# Editing a minibinder against an archaeal CN hydrolase domain

An arginine near the end of a helix stands out at this site, a long, charged side chain beside a largely hydrophobic stretch of β-strands. The target is a CN hydrolase domain-containing protein from Candidatus Marsarchaeota group 2, possibly just one domain of it.

Target sequence: MASIRGSMFRVAVTQMNAYSFDKHRNLRLVGRLLKASSKRSAQLVVFPELCVTGYSVLRDAVRVAESVPGPSTRFVSSLASELGLNVVIGMVEEYNGGVYDSAVLIDSSGDVTGFHST

The starting binder, 65 residues long: MIRVVPLEDEDGDIVFIDLENVRLRFDEPTPLTARDPAGREIRVTITVDDPGLLRRLAALIRAAR

In silico complex, binder last:
């Protein structure tokens, strides 16, 4: 087979119209885009800001916030591990009593790291 | 966050970027050639405005070499 030459790294960058307060619908689209990216040999797939939770005003953001790890990141972790993909997703994260617009990295082993927006 | 401009505001749109000889720097727009799912070349500008994400991306690229 193919030998690894060591200099190419393929990133898929996605766009999606996330539905406010409908995480299940958003995650189904995430799953479809992950599978499509895997078919094209992407090694990292990047999703838009707040792709899991949708855009919302701050007061409503607490209703959709999740800790990391949590239900949404566990779903994506399972797919990332199954497909061998590194993934960045956007979501509203609850952390230390606050809510944040976070980018969460999930590696190809399914391990999760969150990054809060500034 | 990674922003790619232009990227269509269509549900389910994807572009693919092959990082061979490109360095990404924090908060610095970087012109690149990307490909759509049909393989057509598109000129884009990519910006990474999260230093933690940039570090992780750099580590992933090193591990792939």
């Amino acid at each position: 087979m193919a030998s690894i030459r060591g200099s190419m790294f393929r990133v898929a960058v996605t766009q999606m119209n996330a539905y406010s307060f409908d995480k299940h619908r958003n995650l189904r689209l995430v799953g479809r885009l992950l599978k499509a990216s895997s078919k094209r040999s992407a090694q990292l797939v990047v999703f838009p800001e707040l792709c899991v939770t949708g855009y919302s005003v701050l007061r409503d953001a607490v209703r959709v916030a999740e800790s990391v790890p949590g239900p949404s990141t566990r779903f994506v972790s399972s797919l990332a591990s199954e497909l061998g993909l590194n993934v960045v997703i956007g979501m509203v994260e609850e952390y230390n009593g606050g809510v944040y617009d976070s980018a969460v990295l999930i590696d190809s082993s399914g391990d999760v790291t969150g990054f809060h927006s500034t | 966050m990674i922003r790619v401009v232009p990227l269509e505001d269509e549900d389910g749109d994807i572009v693919f970027i092959d990082l061979e000889n490109v360095r990404l720097r924090f908060d610095e727009p970087t012109p690149l050639t990307a490909r759509d799912p049909a393989g057509r070349e598109i000129r884009v500008t990519i910006t990474v405005d999260d230093p933690g994400l940039l570090r992780r991306l750099a580590a992933l690229i090193r591990a792939a070499r």

All structures and outcomes here are model predictions, and none has been checked by experiment.

The binder's second strand pairs with the target strand running through Phe9, Val11 and Val13, while its helix rests on neighbouring side chains. Each candidate edits the current lead, initially the starting binder, and is compared with it. Residues belong to the binder unless marked as the target's.

## What do Asp11Glu, Ile14Trp and Gly52Arg do?

They are predicted to weaken binding. Strand residue Ile14 lies against target Ala12 and Leu33; tryptophan keeps Leu33, leaves Ala12 and reaches target Thr14, Ala36 and Arg40. Glu11 loses a faint loop contact with target Leu29, helix residue Arg52 settles on target Phe115, and Arg3 gains a salt bridge to target Glu49. These mostly added contacts do not explain the decline, and the lead stays.

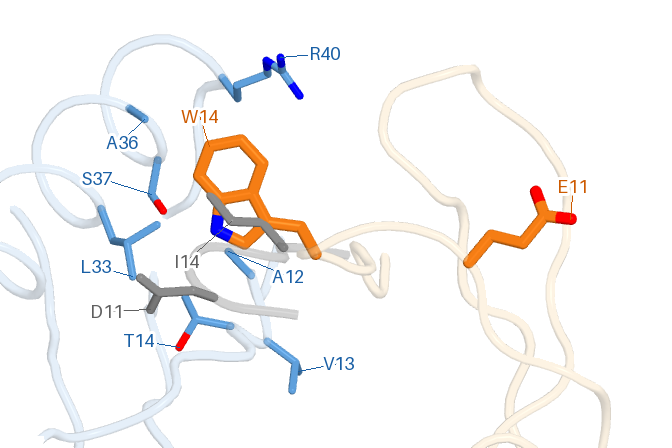
Ile14Trp and Asp11Glu near target Ala12, Leu33 and Arg40, with old side chains gray, new ones orange and target residues blue. Here and below, any dashes link polar atoms that lie close in one sampled model; only those that persist from model to model count as bonds in the text.

## How do Asp18Tyr, Glu20Ala and Gly52Asp fare?

Computed binding goes down sharply, and the model cannot place the binder reliably. In the lead, Asp18 on the pairing strand forms a salt bridge with target Arg10, and both it and Glu20 touch target Met8. Neutral tyrosine cannot form that bridge, a plausible cost, though charging position 52 beside target Phe115 may also matter.

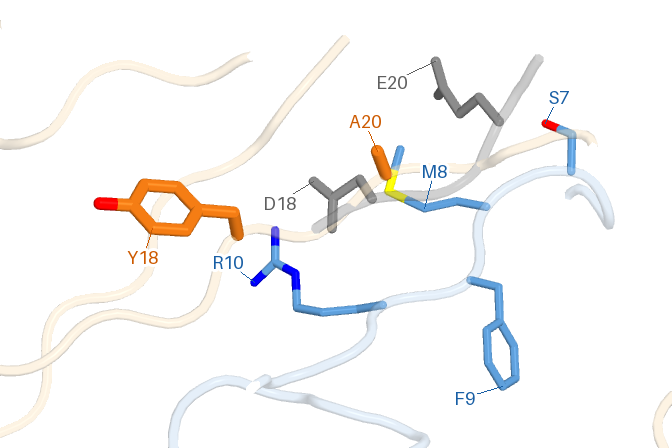
Asp18Tyr and Glu20Ala, overlaid on the lead's pose, by target Met8 and Arg10.

## What follows from Leu7Lys, Ile17Val and Asp18Pro?

The predicted effect is strongly negative, with no dependable pose. Loop residue Leu7 normally rests on target Gln15, and the Ile17 backbone hydrogen-bonds to target Val11. Proline next door removes the charge facing target Arg10 and may distort the strand.

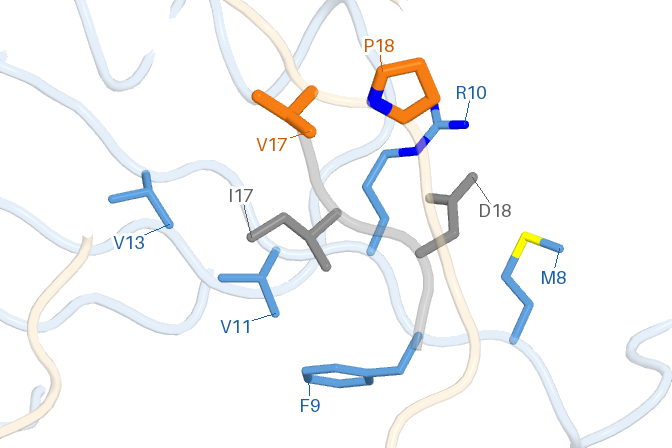
Ile17Val and Asp18Pro, overlaid on the lead's pose, by target Arg10 and Val11.

## What about Glu8Arg, Glu10Asp and Leu19Phe?

The modelled interaction gets much weaker, and the pose becomes uncertain. The two loop glutamates only graze the target. Leu19 does more, pairing its backbone with target Phe9 and nestling against that ring and target Val11, where a rigid aromatic group may fit poorly.

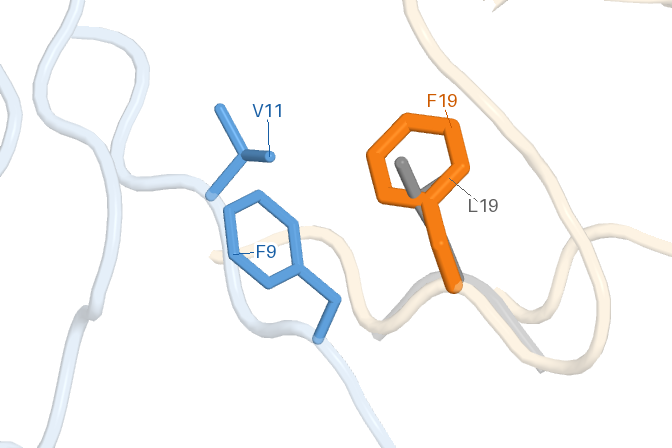
Leu19Phe beside target Phe9 and Val11.

## What happens with Met1Gln, Asp13Glu and Phe16Leu?

This candidate is predicted to be highly deleterious and has no trustworthy placement. In the lead, Met1 touches target Glu49 and the Asp13 backbone bonds to target Gln15. Phe16 spreads across target Arg10, Ala12, Ser37 and Arg40, a surface that leucine would probably cover less well.

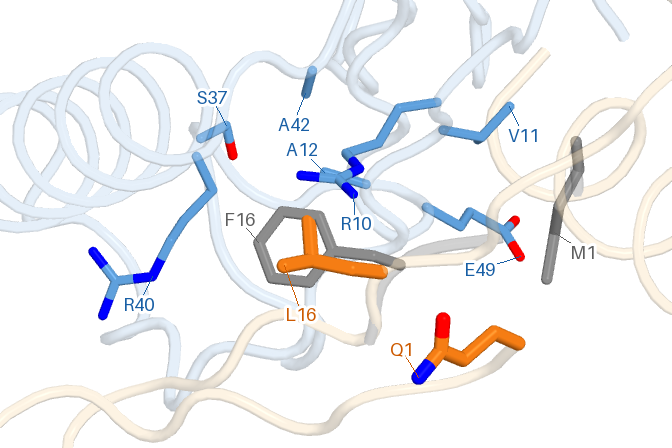
Phe16Leu and Met1Gln with target Arg10, Ala12, Arg40 and Glu49.

## How does the binder take Ile2Arg, Gly12Glu and Val15Ile?

Computed binding falls steeply, leaving no reliable complex. Arginine puts a charge where first-strand Ile2 meets hydrophobic target Val46, and glutamate restricts a flexible loop glycine near target Gln15. Isoleucine adds bulk where the Val15 backbone pairs with target Val13. Any of these could be responsible.

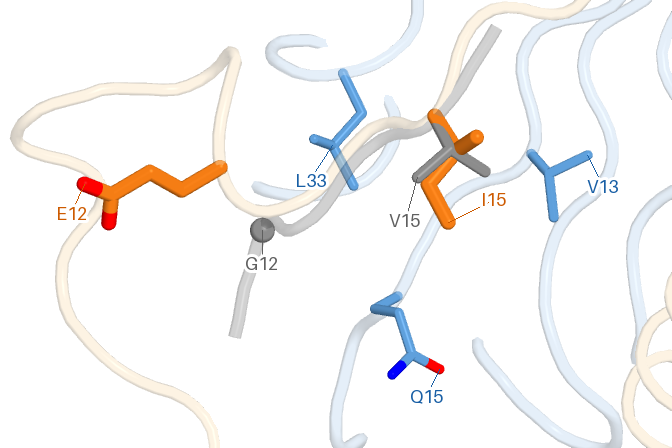
Val15Ile and Gly12Glu near target Val13, Gln15 and Leu33.

## What comes of Glu10Gly, Ile14Gly and Glu20Asp?

They are predicted to weaken binding greatly, and no clear pose emerges. Glycine removes the Ile14 side chain that covers target Ala12 and Leu33, and may loosen the strand. The loop edits alter a glancing contact with target Asn17 and shorten the residue on target Met8.

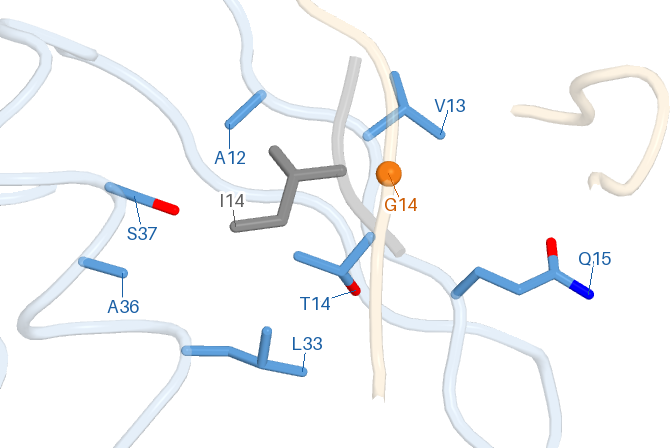
Ile14Gly facing target Ala12 and Leu33.

## Where do Glu10Gln, Val15Thr and Leu19Glu lead?

The predicted effect is severely negative, with the binder's position unresolved. Threonine adds polarity to the strand opposite target Val13. The likelier problem is glutamate at 19, since burying a charge against target Phe9 and Val11 is costly.

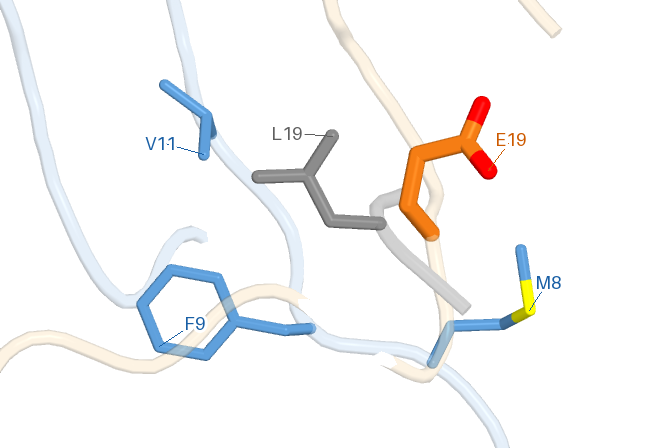
Leu19Glu next to target Phe9 and Val11.

## What is the effect of Asp13Val, Ile17Phe and Glu20Ser?

The modelled interaction weakens drastically and lacks a convincing pose. These positions supply the lead's backbone bonds to target Gln15 and Val11 and a contact with target Met8. Phenylalanine could in principle keep the bond at 17, but its ring may crowd the paired strands.

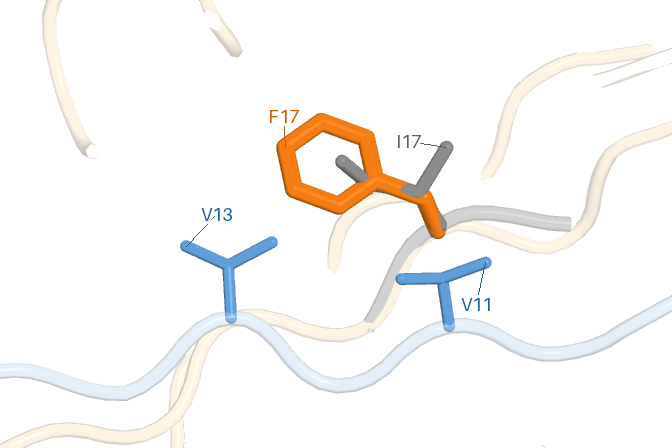
Ile17Phe opposite target Val11 and Val13.

## How do Glu8Arg, Phe16Ile and Leu19Phe turn out?

Computed binding drops a long way, and placement is unreliable. This candidate repeats two earlier edits and also removes the flat ring lying between target Arg10 and Arg40. Moving aromatic bulk from 16 to 19 may suit neither spot.

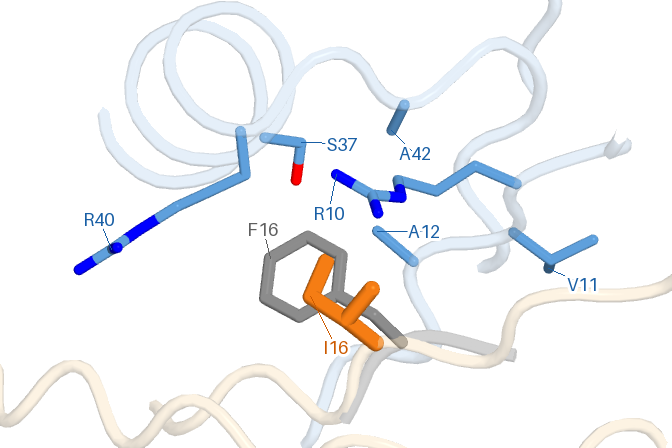
Phe16Ile among target Arg10, Ala12, Ser37 and Arg40.

## What do Leu19Gln, Asp50Tyr and Gly52Phe bring?

They are predicted to be very deleterious, with no credible pose. Asp50, just before the helix, and Gly52 within it only brush target Phe115, so large rings there may lack room. Glutamine, though uncharged, still presents a polar group to hydrophobic target Phe9 and Val11.

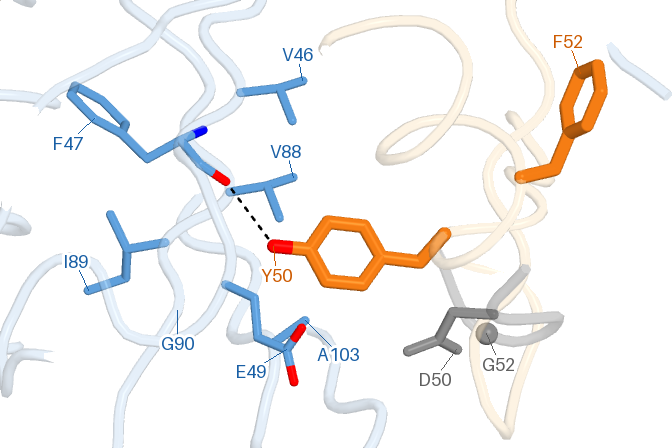
Asp50Tyr and Gly52Phe near target Val46, Val88 and Ala103.

## What results from Glu10Gln, Ile17Met and Asp18Tyr?

The modelled interaction is far weaker and its geometry uncertain. Methionine gives up the β-branching that favors a strand opposite target Val11, while tyrosine again removes the charge that pairs with target Arg10.

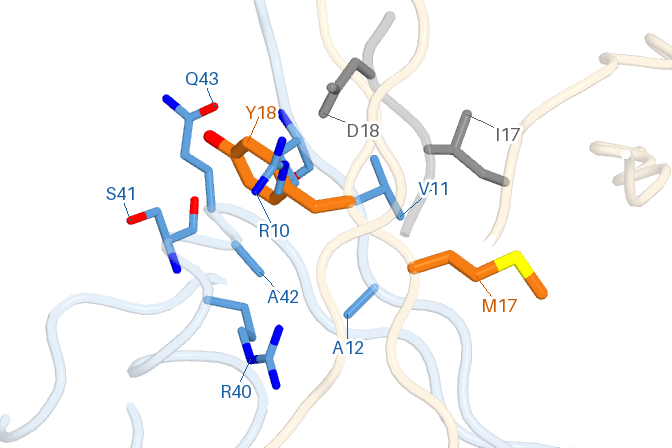
Asp18Tyr and Ile17Met, overlaid on the lead's pose, by target Arg10, Val11 and Arg40.

## And Leu7Ile, Glu8Lys and Asp18Ser?

The predicted effect is heavily negative, again without a dependable pose. Two edits alter the loop beside target Gln15. Serine is small and still cannot form the salt bridge to target Arg10, suggesting that charge matters at 18, although that position never changes alone.

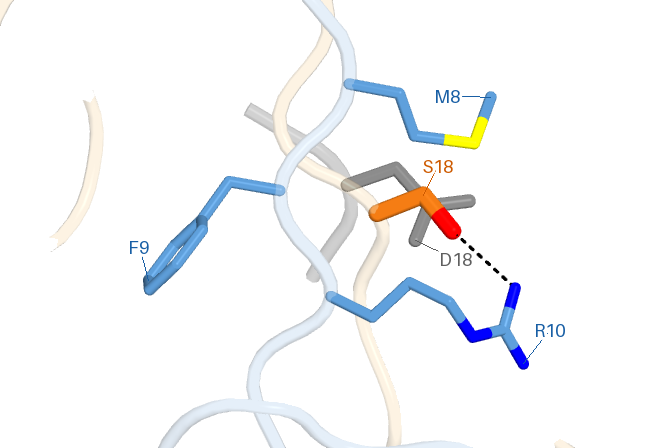
Asp18Ser beside target Met8 and Arg10.

## How do Asp11Thr, Ile17Ala and Leu19Phe perform?

They are predicted to weaken binding severely, leaving the pose in doubt. Asp11 makes only passing contact with target Leu29. The other edits shrink one hydrophobic strand residue and enlarge another, which may spoil the fit around target Phe9 and Val11. The starting binder remains the current lead.

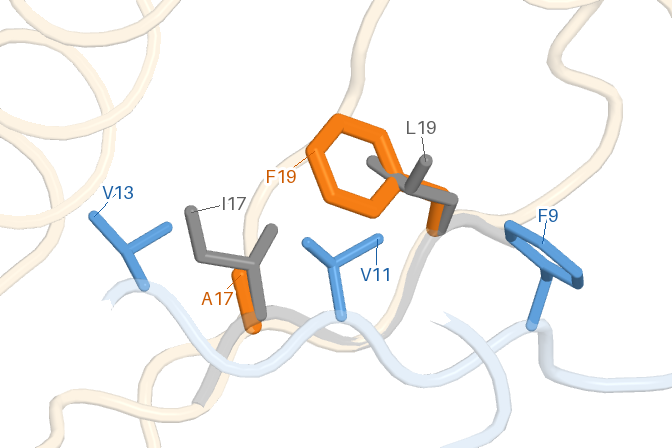
Leu19Phe and Ile17Ala with target Phe9, Val11 and Val13.

## What do Asp13Glu, Val15Ala and Pro37Glu change?

Computed binding goes up, and all three edits carry forward. Glu13 and Ala15 keep the backbone bonds to target Gln15 and Val13, which need no particular side-chain group. Loop residue Pro37 has a backbone hydrogen bond to target Arg40, whereas Glu37 only skims that arginine, and Ile14 loses target Ala12. Attraction between opposite charges may help, but the contacts do not clearly explain the gain.

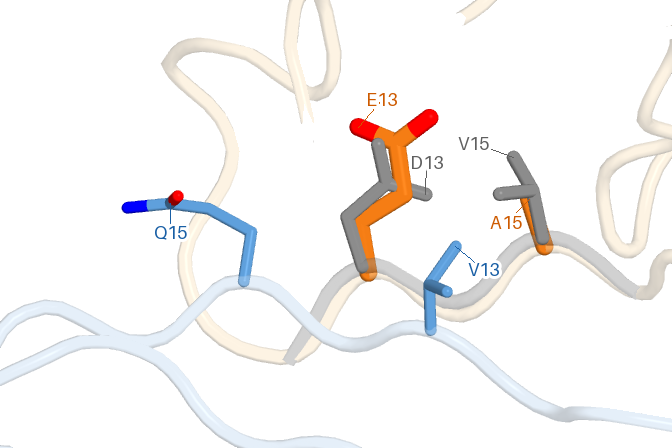
Asp13Glu and Val15Ala along target Val13 and Gln15.

## What happens after Met1Ser, Glu20Arg and Leu53Val?

The modelled interaction gets much weaker, with no reliable pose, so the current lead stays. Serine shortens the residue on target Glu49, and arginine reverses the charge beside target Met8. Helix residue Leu53 now rests on target Leu105 and Phe115; valine is shorter and less suited to helices.

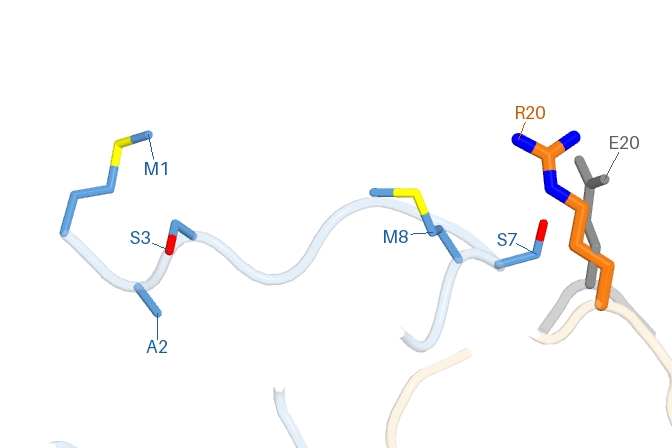
Glu20Arg near target Ser7 and Met8.

## What is the outcome of Pro6Phe, Glu13Asp and Arg23Glu?

They are predicted to be beneficial, and this candidate becomes the current lead. Pro6 in the first strand has no lasting target contact, but phenylalanine reaches target Val13 and Gln15. The restored Asp13 keeps its backbone bond to target Gln15, and the Gly12 backbone adds another. Ile14 shifts from target Leu33 to Ala12 and Ser37, while position 23 stays off the interface. The ring plausibly helps, though its share cannot be separated.

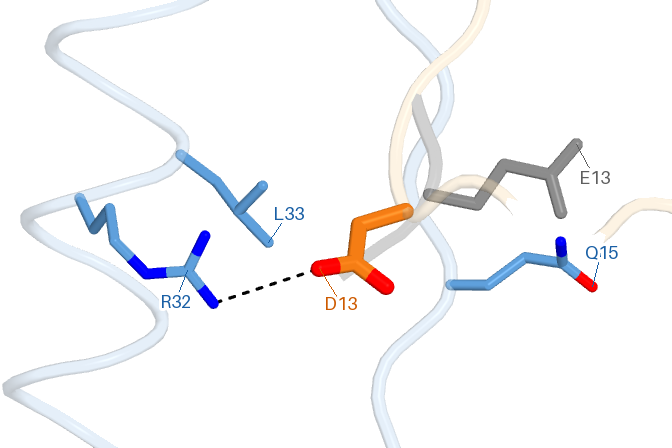
Glu13Asp near target Gln15, Arg32 and Leu33.

## What do Arg3Glu, Glu37Leu and Arg56Leu do?

They are predicted to weaken binding greatly and are not kept. In the current lead, Glu37 forms a salt bridge with target Arg40; leucine makes a backbone hydrogen bond instead. Helix residue Arg56 lies on target Leu105 and hydrogen-bonds to target Thr113, whereas leucine touches target Leu105 and Phe115 without that bond. Position 3 stays out of contact, Leu60 gains target Phe9, and Ile14 loses target Ser37. The added hydrophobic contact apparently cannot replace the lost polar interactions.

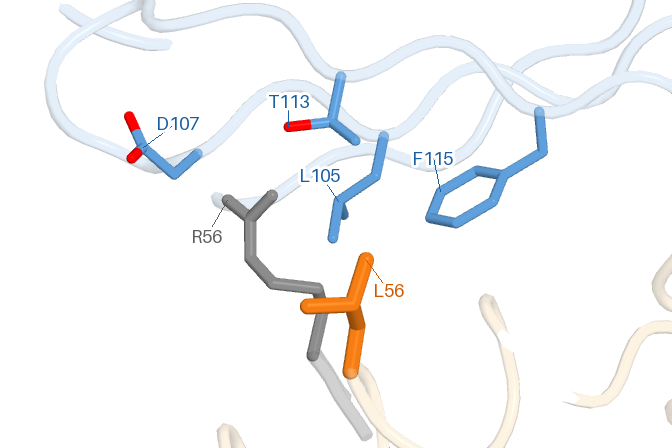
Arg56Leu among target Leu105, Thr113 and Phe115.

## Which design is best overall?

It combines Pro6Phe, Val15Ala, Arg23Glu and Pro37Glu. Its predicted binding is far better than the starting binder's, and its interface is modelled with confidence.

Final sequence: MIRVVFLEDEDGDIAFIDLENVELRFDEPTPLTARDEAGREIRVTITVDDPGLLRRLAALIRAAR

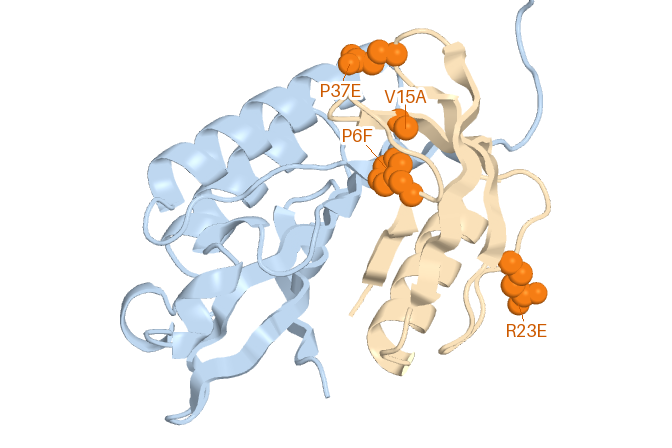
The final complex, with the target pale blue, the binder pale orange and side chains that differ from the start as orange spheres.

## What does this target want from a binder?

The predictions favor an intact strand pairing, with the backbone at 13, 15, 17 and 19 bonded to target Gln15, Val13, Val11 and Phe9. Along it, they favor isoleucine at 14 and 17, an aromatic ring at 16, aspartate at 18 for target Arg10, and leucine at 19. Small alanine suffices at 15.

Around that strand, the preferred design has a ring at 6 over target Val13, an acid at 37 for target Arg40, and arginine at 56 reaching target Thr113. Hydrophobic Ile2, Leu53, Leu57 and Ile61 cover target Val46, Phe115, Leu44 and Phe9, respectively.

Because edits come in groups, individual preferences remain inferences. The predictions argue against neutralizing 18 or 37, removing the ring at 16, resizing 14 or 17, and placing polar or bulkier residues at 19.